# Shaping a minibinder for an antibiotic biosynthesis monooxygenase

Our target is an antibiotic biosynthesis monooxygenase from Actinomycetes.

Target sequence: MIARVAVWEPMPDDDRDWVLEAAAGVPGVHGAYHLVDPATGNGLSIAFFEDETAASAAREAIMERAKEIGWHDVPHPGPSSETKYQVMRRT

Starting binder: MLYIYNYGGDPSEVEIEDDDDAEFDSEEVERDGYTLNAVMYDDEDDDDDLVWAELWAGNKAVANARLRIPKGKRVSLERVAEAVLAVAAR

Predicted complex (target, then binder):
Amino acid sequence: MIARVAVWEPMPDDDRDWVLEAAAGVPGVHGAYHLVDPATGNGLSIAFFEDETAASAAREAIMERAKEIGWHDVPHPGPSSETKYQVMRRT
Amino acid sequence: MLYIYNYGGDPSEVEIEDDDDAEFDSEEVERDGYTLNAVMYDDEDDDDDLVWAELWAGNKAVANARLRIPKGKRVSLERVAEAVLAVAAR
């Protein structure tokens, strides 16, 4: 199991629920979260995947949905960094 | 052929020359210790195909690129990787 963790400075408050919804429909996605620190407005996006195949499939689903809604027609804020982790322990 | 490189910074435009009869699909390419993950969307109604490319050095994301490829043009994933690496190295 792997996790993709992105740091956002700040966490955008535009509508991004569609990203999580697109990913949730993909086999091998084990959760996706957008977190915000209410004191600073900074945050994290965290998503868990069975393996790289599931992560790639999620990326494809997100890109298909982005095209359908015209997400790339205008600029949108991106994260300041992103790192992949292997999940070492879970419940 | 235009690249938009957007990894926390301003987008860049890059031209990529056509590649023979190469077909581009969803694939991974490794080059010089980097991994390129790319996804292409083909839509009959759009003027261009859209590619989302992510460049990784191990477990760290180092570049994000969105490409618009005019319909009827073909590019190989290898040429995409070369172009993204060239922009990321700047």

Every structure and binding outcome here comes from prediction, and none has been measured.

## Along the target's helix and strand

Carrying Y41F/A61N, the binder is predicted to bind like the starting design, our first template. On binder strand 4, Y41 touches the target's helix at E60 and M63 and hydrogen-bonds to the E60 backbone. Phenylalanine, lacking the hydroxyl, keeps only M63. On strand 6, N61 preserves alanine's backbone hydrogen bond with target E82. The hydroxyl seems dispensable, and we keep the template.

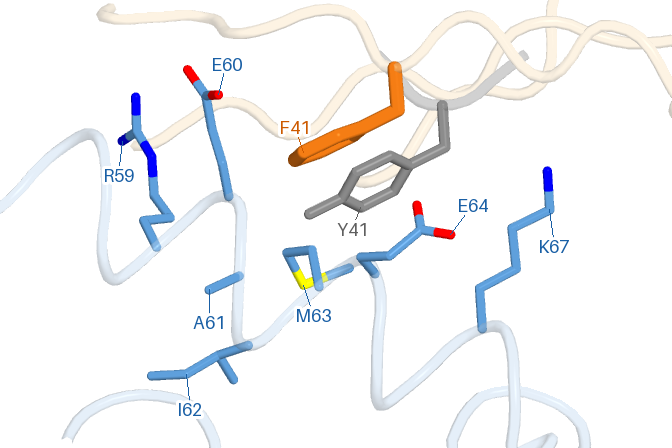
Y41F beside target E60, M63 and K67, with the old side chain gray, the new one orange and target residues blue. Each close-up shows one of several predicted models, with close polar atoms joined by dashes; the discussion ignores those that don't recur across predictions.

All told, the Y5K variant binds no differently in the model, so we leave it behind. Y5, on binder strand 1, has no consistent contact to lose, and lysine's new touch on target G78 brings no evident benefit.

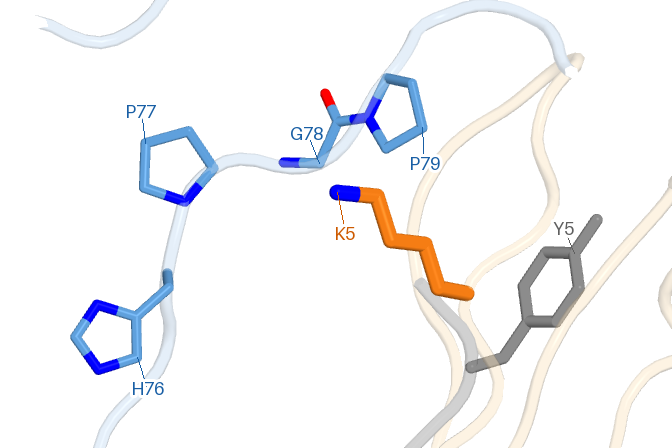
Y5K near target H76 to P79, with the old binder overlaid on the new pose.

We weigh Y7R/N59S against the template, and its predicted binding is worse. Both positions lie in binder loops. Y7 only grazes target S80 to E82, whereas N59 rests against target K84 and hydrogen-bonds with its backbone. The variant cannot be placed reliably. Disturbing the hold on K84 is a plausible cause, but either substitution could be responsible.

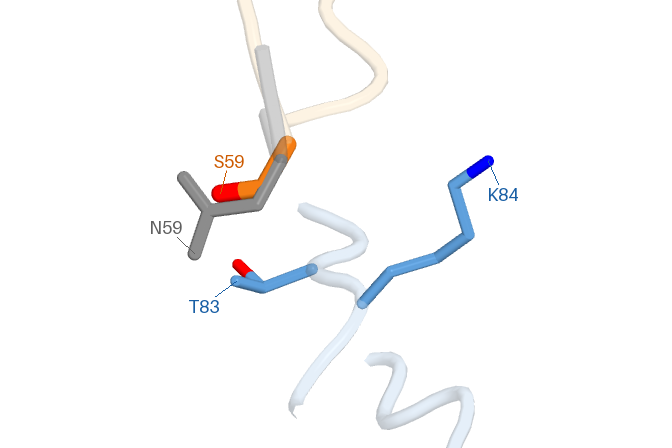
N59S beside target T83 and K84.

When N37Q/Y41H/D46E enters the template, predicted binding holds steady. Binder position 37, on strand 4, stays at the fringe. H41 gives up the bond to target E60 and lies along M63, E64 and K67, while the binder's longer E46 reaches that same K67 from a loop. The contacts move without a net gain, and the template stands.

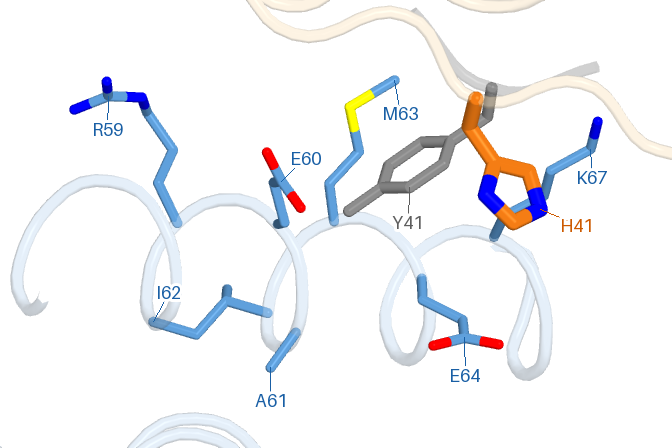
Y41H against target E60, M63, E64 and K67.

The predicted effect of N37W/W56G is detrimental. W56, on binder strand 5, lies against target R4, E82 and K84, offering a broad ring to their long side chains. Glycine removes that surface, while N37W adds bulk near target R59. No dependable pose emerges. We can suspect the missing ring, though this pair does not isolate it.

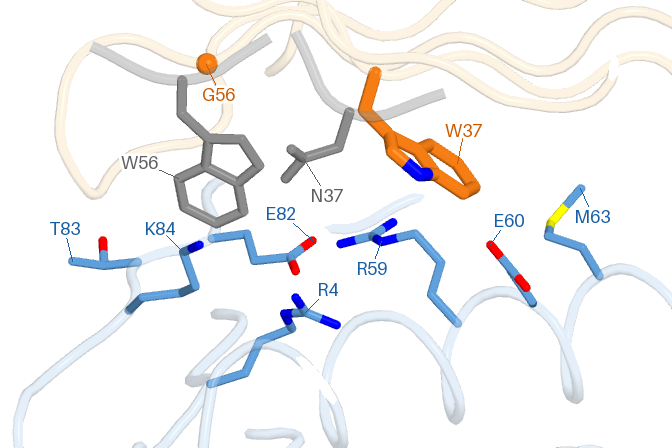
W56G and N37W near target R4, R59, E82 and K84.

Carrying K60R, the binder is expected to match the template, which we retain. On binder strand 6, lysine leans on target T83; arginine keeps the charge but merely brushes E82. A backbone hydrogen bond also appears between binder W52 and target R59, with no overall advantage.

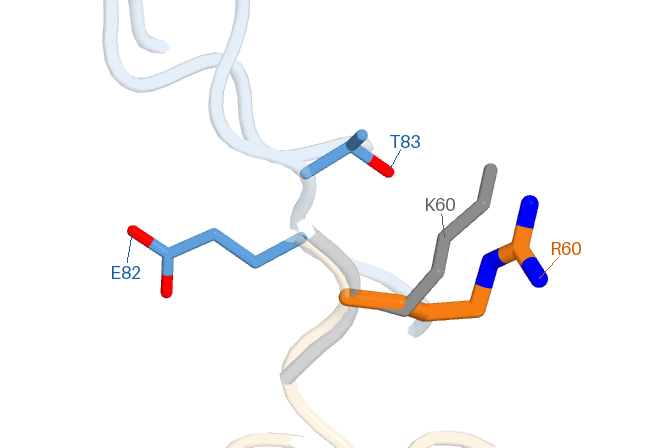
K60R beside target E82 and T83.

All told, the Y41W variant is predicted to bind no differently. Like phenylalanine, tryptophan keeps target M63 and loses E60. A larger ring apparently has nothing more to offer this helix, and we pass it over.

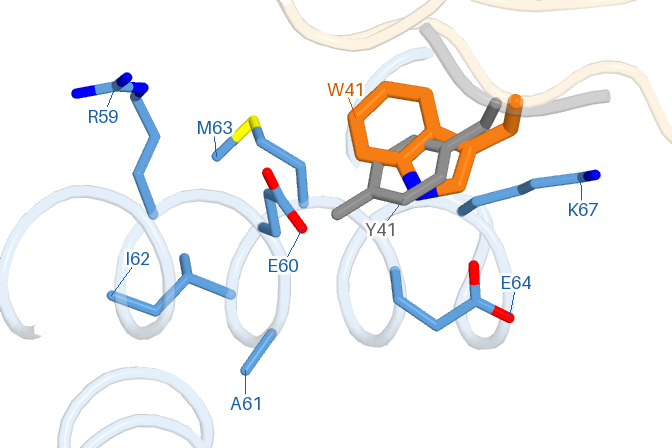
Y41W facing the target helix around E60 and M63.

Set against the template, Y7R/D46G/A61G is computed to be equivalent and is not kept. Binder R7 skims target P79 and S80, position 46 remains disengaged, and binder P11 picks up target P75. G61 loses alanine's packing against target E82 but keeps the backbone bond, which needs no side chain. Since Y7R is tolerated here, N59S becomes the likelier cause of the earlier Y7R/N59S decline.

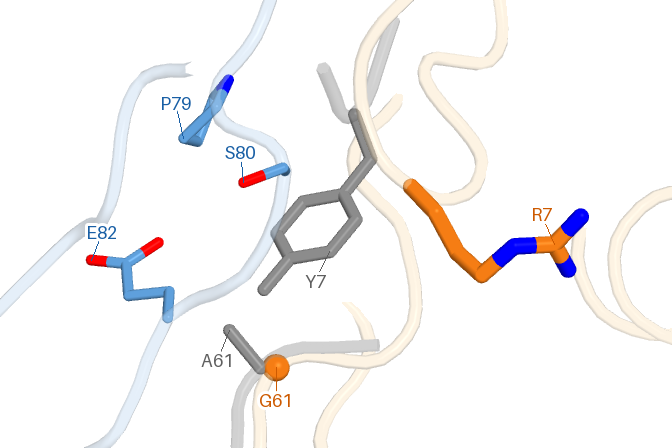
Y7R and A61G near target P79, S80 and E82, with the old binder overlaid on the new pose.

## Around target M63

When W52Y is introduced, predicted binding improves, and we have a new template. On binder strand 5, either ring sits against target M63, so the local contact explains little. But look farther away: binder Y5 now meets target G78 and hydrogen-bonds to the backbone of G78 and P79. Perhaps the smaller ring lets the binder's sheet settle closer to that loop.

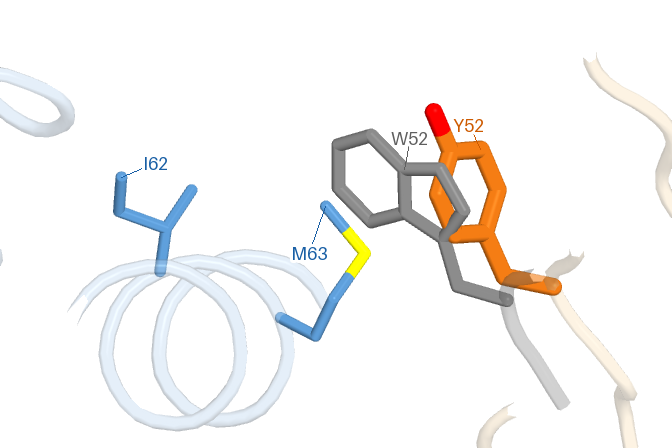
W52Y beside target I62 and M63.

The modelled effect of P11E/D25K/Y41L is favorable, and all three substitutions join the template. Binder Y41 had been left just grazing target K67; leucine nestles against E60, M63 and E64. A branched aliphatic side chain may fit this helix better than a ring. Binder D48 also gains a backbone hydrogen bond to target K67, while binder L50 loses target H72. The binder's E11 and K25 make no lasting contact, but we cannot exclude a contribution from their charges.

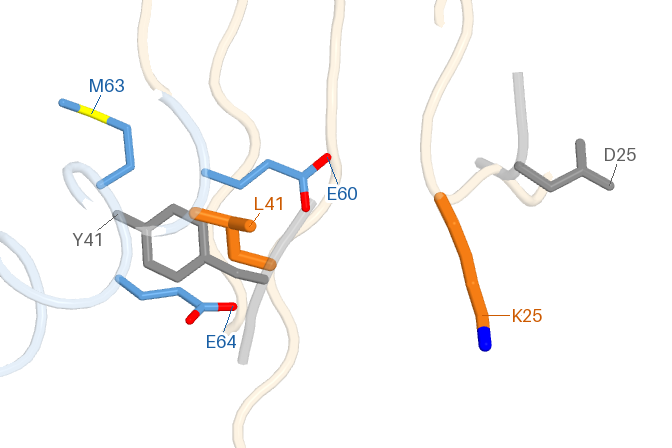
Y41L and D25K with target E60, M63 and E64, the old binder overlaid on the new pose.

## The strand pairing and the charged contacts

Carrying K60L, the binder is predicted to perform like the template, so lysine stays. Leucine rests on target T83, where lysine now only skirts E82 and T83. Positive charge at this binder position appears unnecessary.

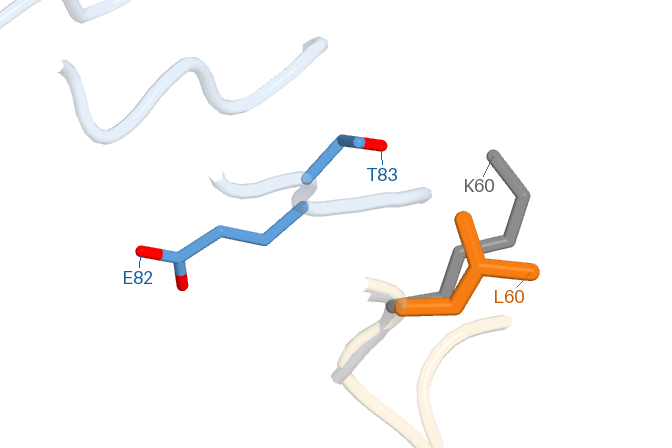
K60L next to target E82 and T83.

All told, the G8P/K60A/A61T variant binds far more weakly in the model. Binder G8, in a loop, forms a backbone hydrogen bond with target S80. Proline, with its constrained backbone and no amide hydrogen, loses it. The binder shifts: its Y5 loses the bonds to target G78 and P79, its Y7 leaves S81, and its E54 approaches the like-charged E82. New contacts with target K67 and H72 do not compensate. Because binder A60 stays peripheral and T61 keeps the backbone bond to target E82, proline is our leading suspect, although threonine also loses alanine's packing.

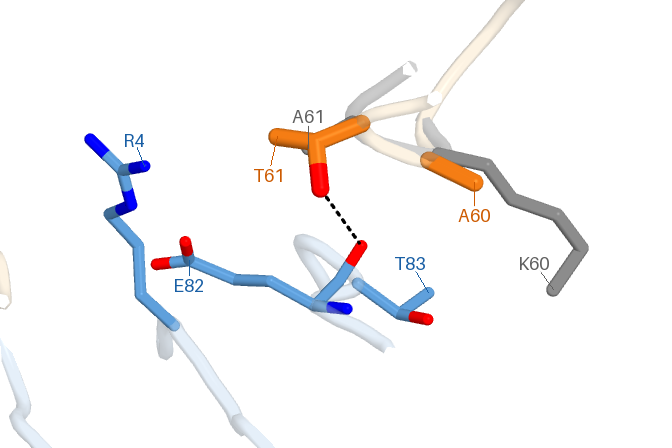
A61T and K60A near target R4, E82 and T83.

We compare S26Y/D43S with the template, and predicted binding is equivalent. Position 26, on binder strand 3, has no regular partner before or after, and loop position 43 only brushes target K67 either way. Neither substitution goes forward.

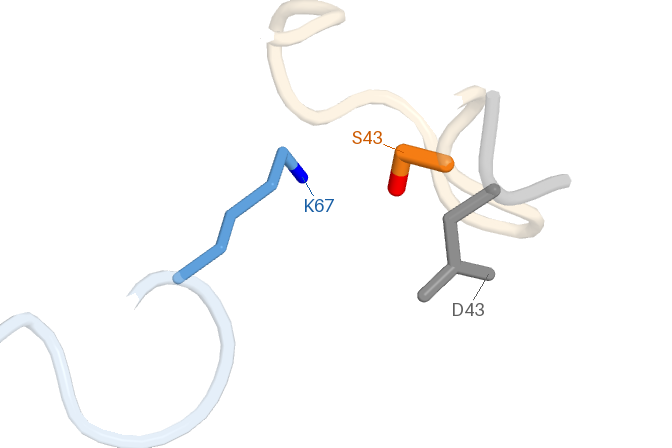
D43S near target K67.

When A61P enters the template, predicted binding declines sharply, and the model finds no convincing placement. Remember that alanine, asparagine, glycine and threonine at this binder position all keep the backbone bond with target E82. Proline cannot donate such a bond and fits poorly within a strand, so it probably breaks the pairing.

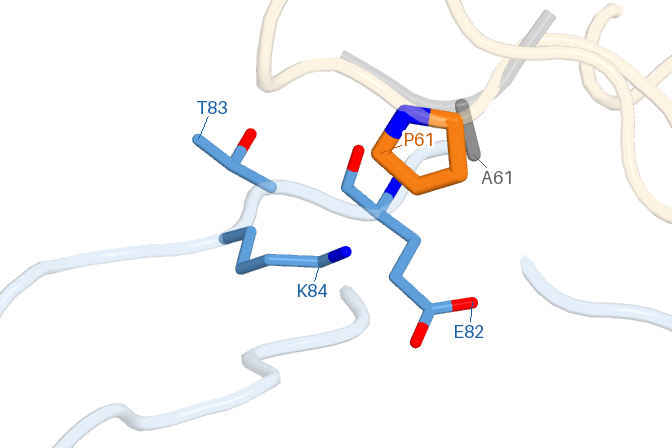
A61P beside target E82 to K84, with the variant overlaid on the template's pose.

The predicted effect of E54Y/K60E is strongly detrimental, again with no trustworthy pose. E54, on binder strand 5, forms salt bridges with target R4 and R59, which neutral tyrosine cannot replace. K60E meanwhile puts a negative charge near target E82. The binder's tolerance of arginine and leucine at 60 points toward the lost bridges, but repulsion may contribute too.

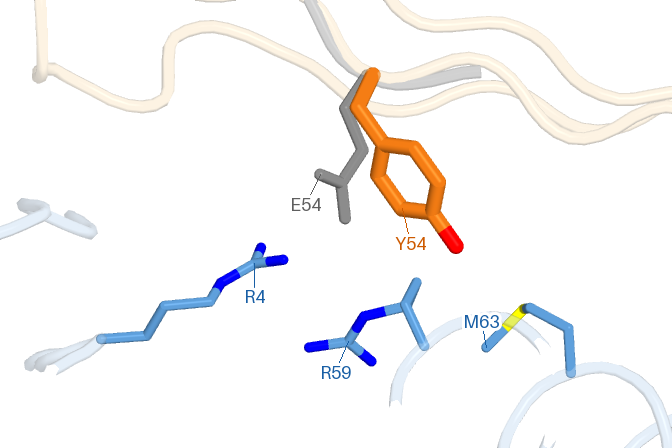
E54Y among target R4, R59 and M63, with the variant overlaid on the template's pose.

## The helix from S56 to K67, and the loop beyond

Carrying V39Y/D48Y, the binder is predicted to bind better, and this becomes the template. On strand 4, valine reaches only target E60, while tyrosine spreads across S56, R59 and E60. On strand 5, Y48 keeps the backbone bond to target K67 and adds packing against that lysine. Binder E54 also gains packing against target R59. The broader coverage seems to outweigh binder L41 losing target E60 and binder D43 nearing the like-charged target E64. We cannot divide the credit between the two tyrosines.

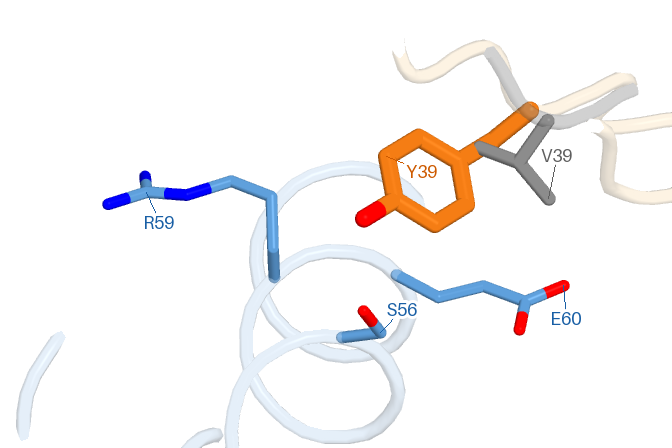
V39Y against target S56, R59 and E60.

All told, the S26Y variant is expected to bind more weakly. The new ring just reaches target S56, where serine had no stable contact, and binder Y5 adds packing on target P79. These contacts do not explain the decline. The same substitution was neutral alongside D43S on the previous template, so context may matter.

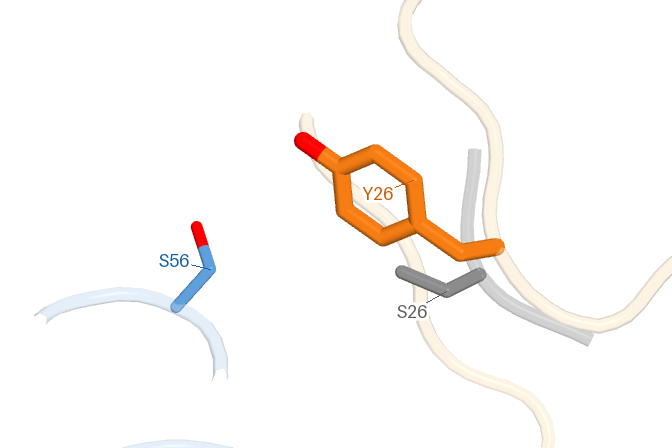
S26Y near target S56.

Judged against the template, Y5K/L67Q has far worse predicted binding. Binder K5 loses tyrosine's hydrogen bonds to target G78 and P79 and only skims the loop. Y5K was harmless at the start, but those bonds did not yet exist. Binder position 67, on strand 6, does not engage the target in either form, though replacing leucine with polar glutamine could unsettle the binder's own fold. Either or both may be at work.

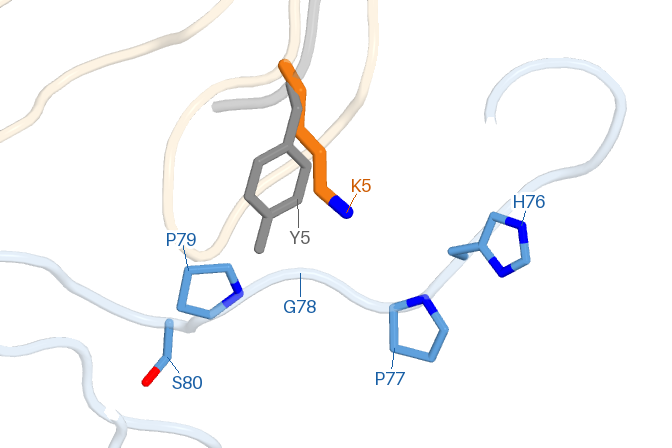
Y5K beside target H76 to S80.

## The whole interface

Our best design is the V39Y/D48Y variant, which carries P11E/D25K/V39Y/Y41L/D48Y/W52Y in all. It is predicted to bind far better than the start, with a confidently modelled interface.

Final binder: MLYIYNYGGDESEVEIEDDDDAEFKSEEVERDGYTLNAYMLDDEDDDYDLVYAELWAGNKAVANARLRIPKGKRVSLERVAEAVLAVAAR

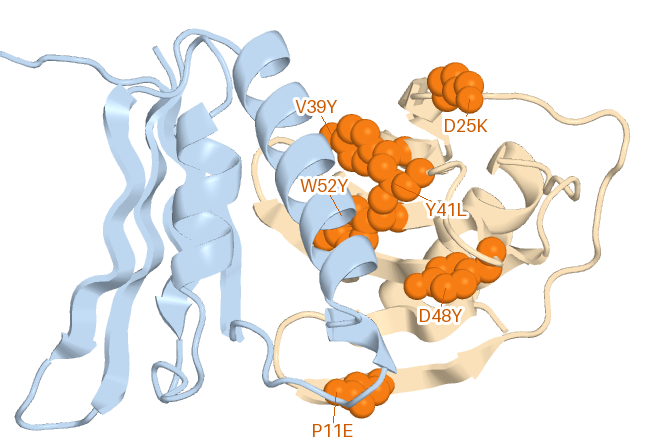
The final complex, with the target pale blue, the binder pale orange and side chains that differ from the start as orange spheres.

So what does this target want? Along its strand, the predictions favor backbone pairing: binder G8 with target S80, A61 with E82, and N59 with K84. They support keeping glycine at 8 and asparagine at 59, while 61 accepts small or modest side chains. Nearby, they favor the broad ring of binder W56 over target R4, E82 and K84, and a tyrosine at binder 5 to bond with the target's loop at G78 and P79.

Along the target's helix, the favored combination is tyrosines at binder 39, 48 and 52 with leucine at 41, covering the face from target S56 through M63 to K67. Between helix and strand, an acidic residue at binder 54 answers target R4 and R59.

The predictions argue most directly against proline at binder 61. With less certainty, because these came with other substitutions, they also discourage proline at 8, stripping the ring from 56, removing the charge at 54, placing an acid at 60, putting lysine at 5 once the tyrosine is engaged, and making the binder's L67 polar.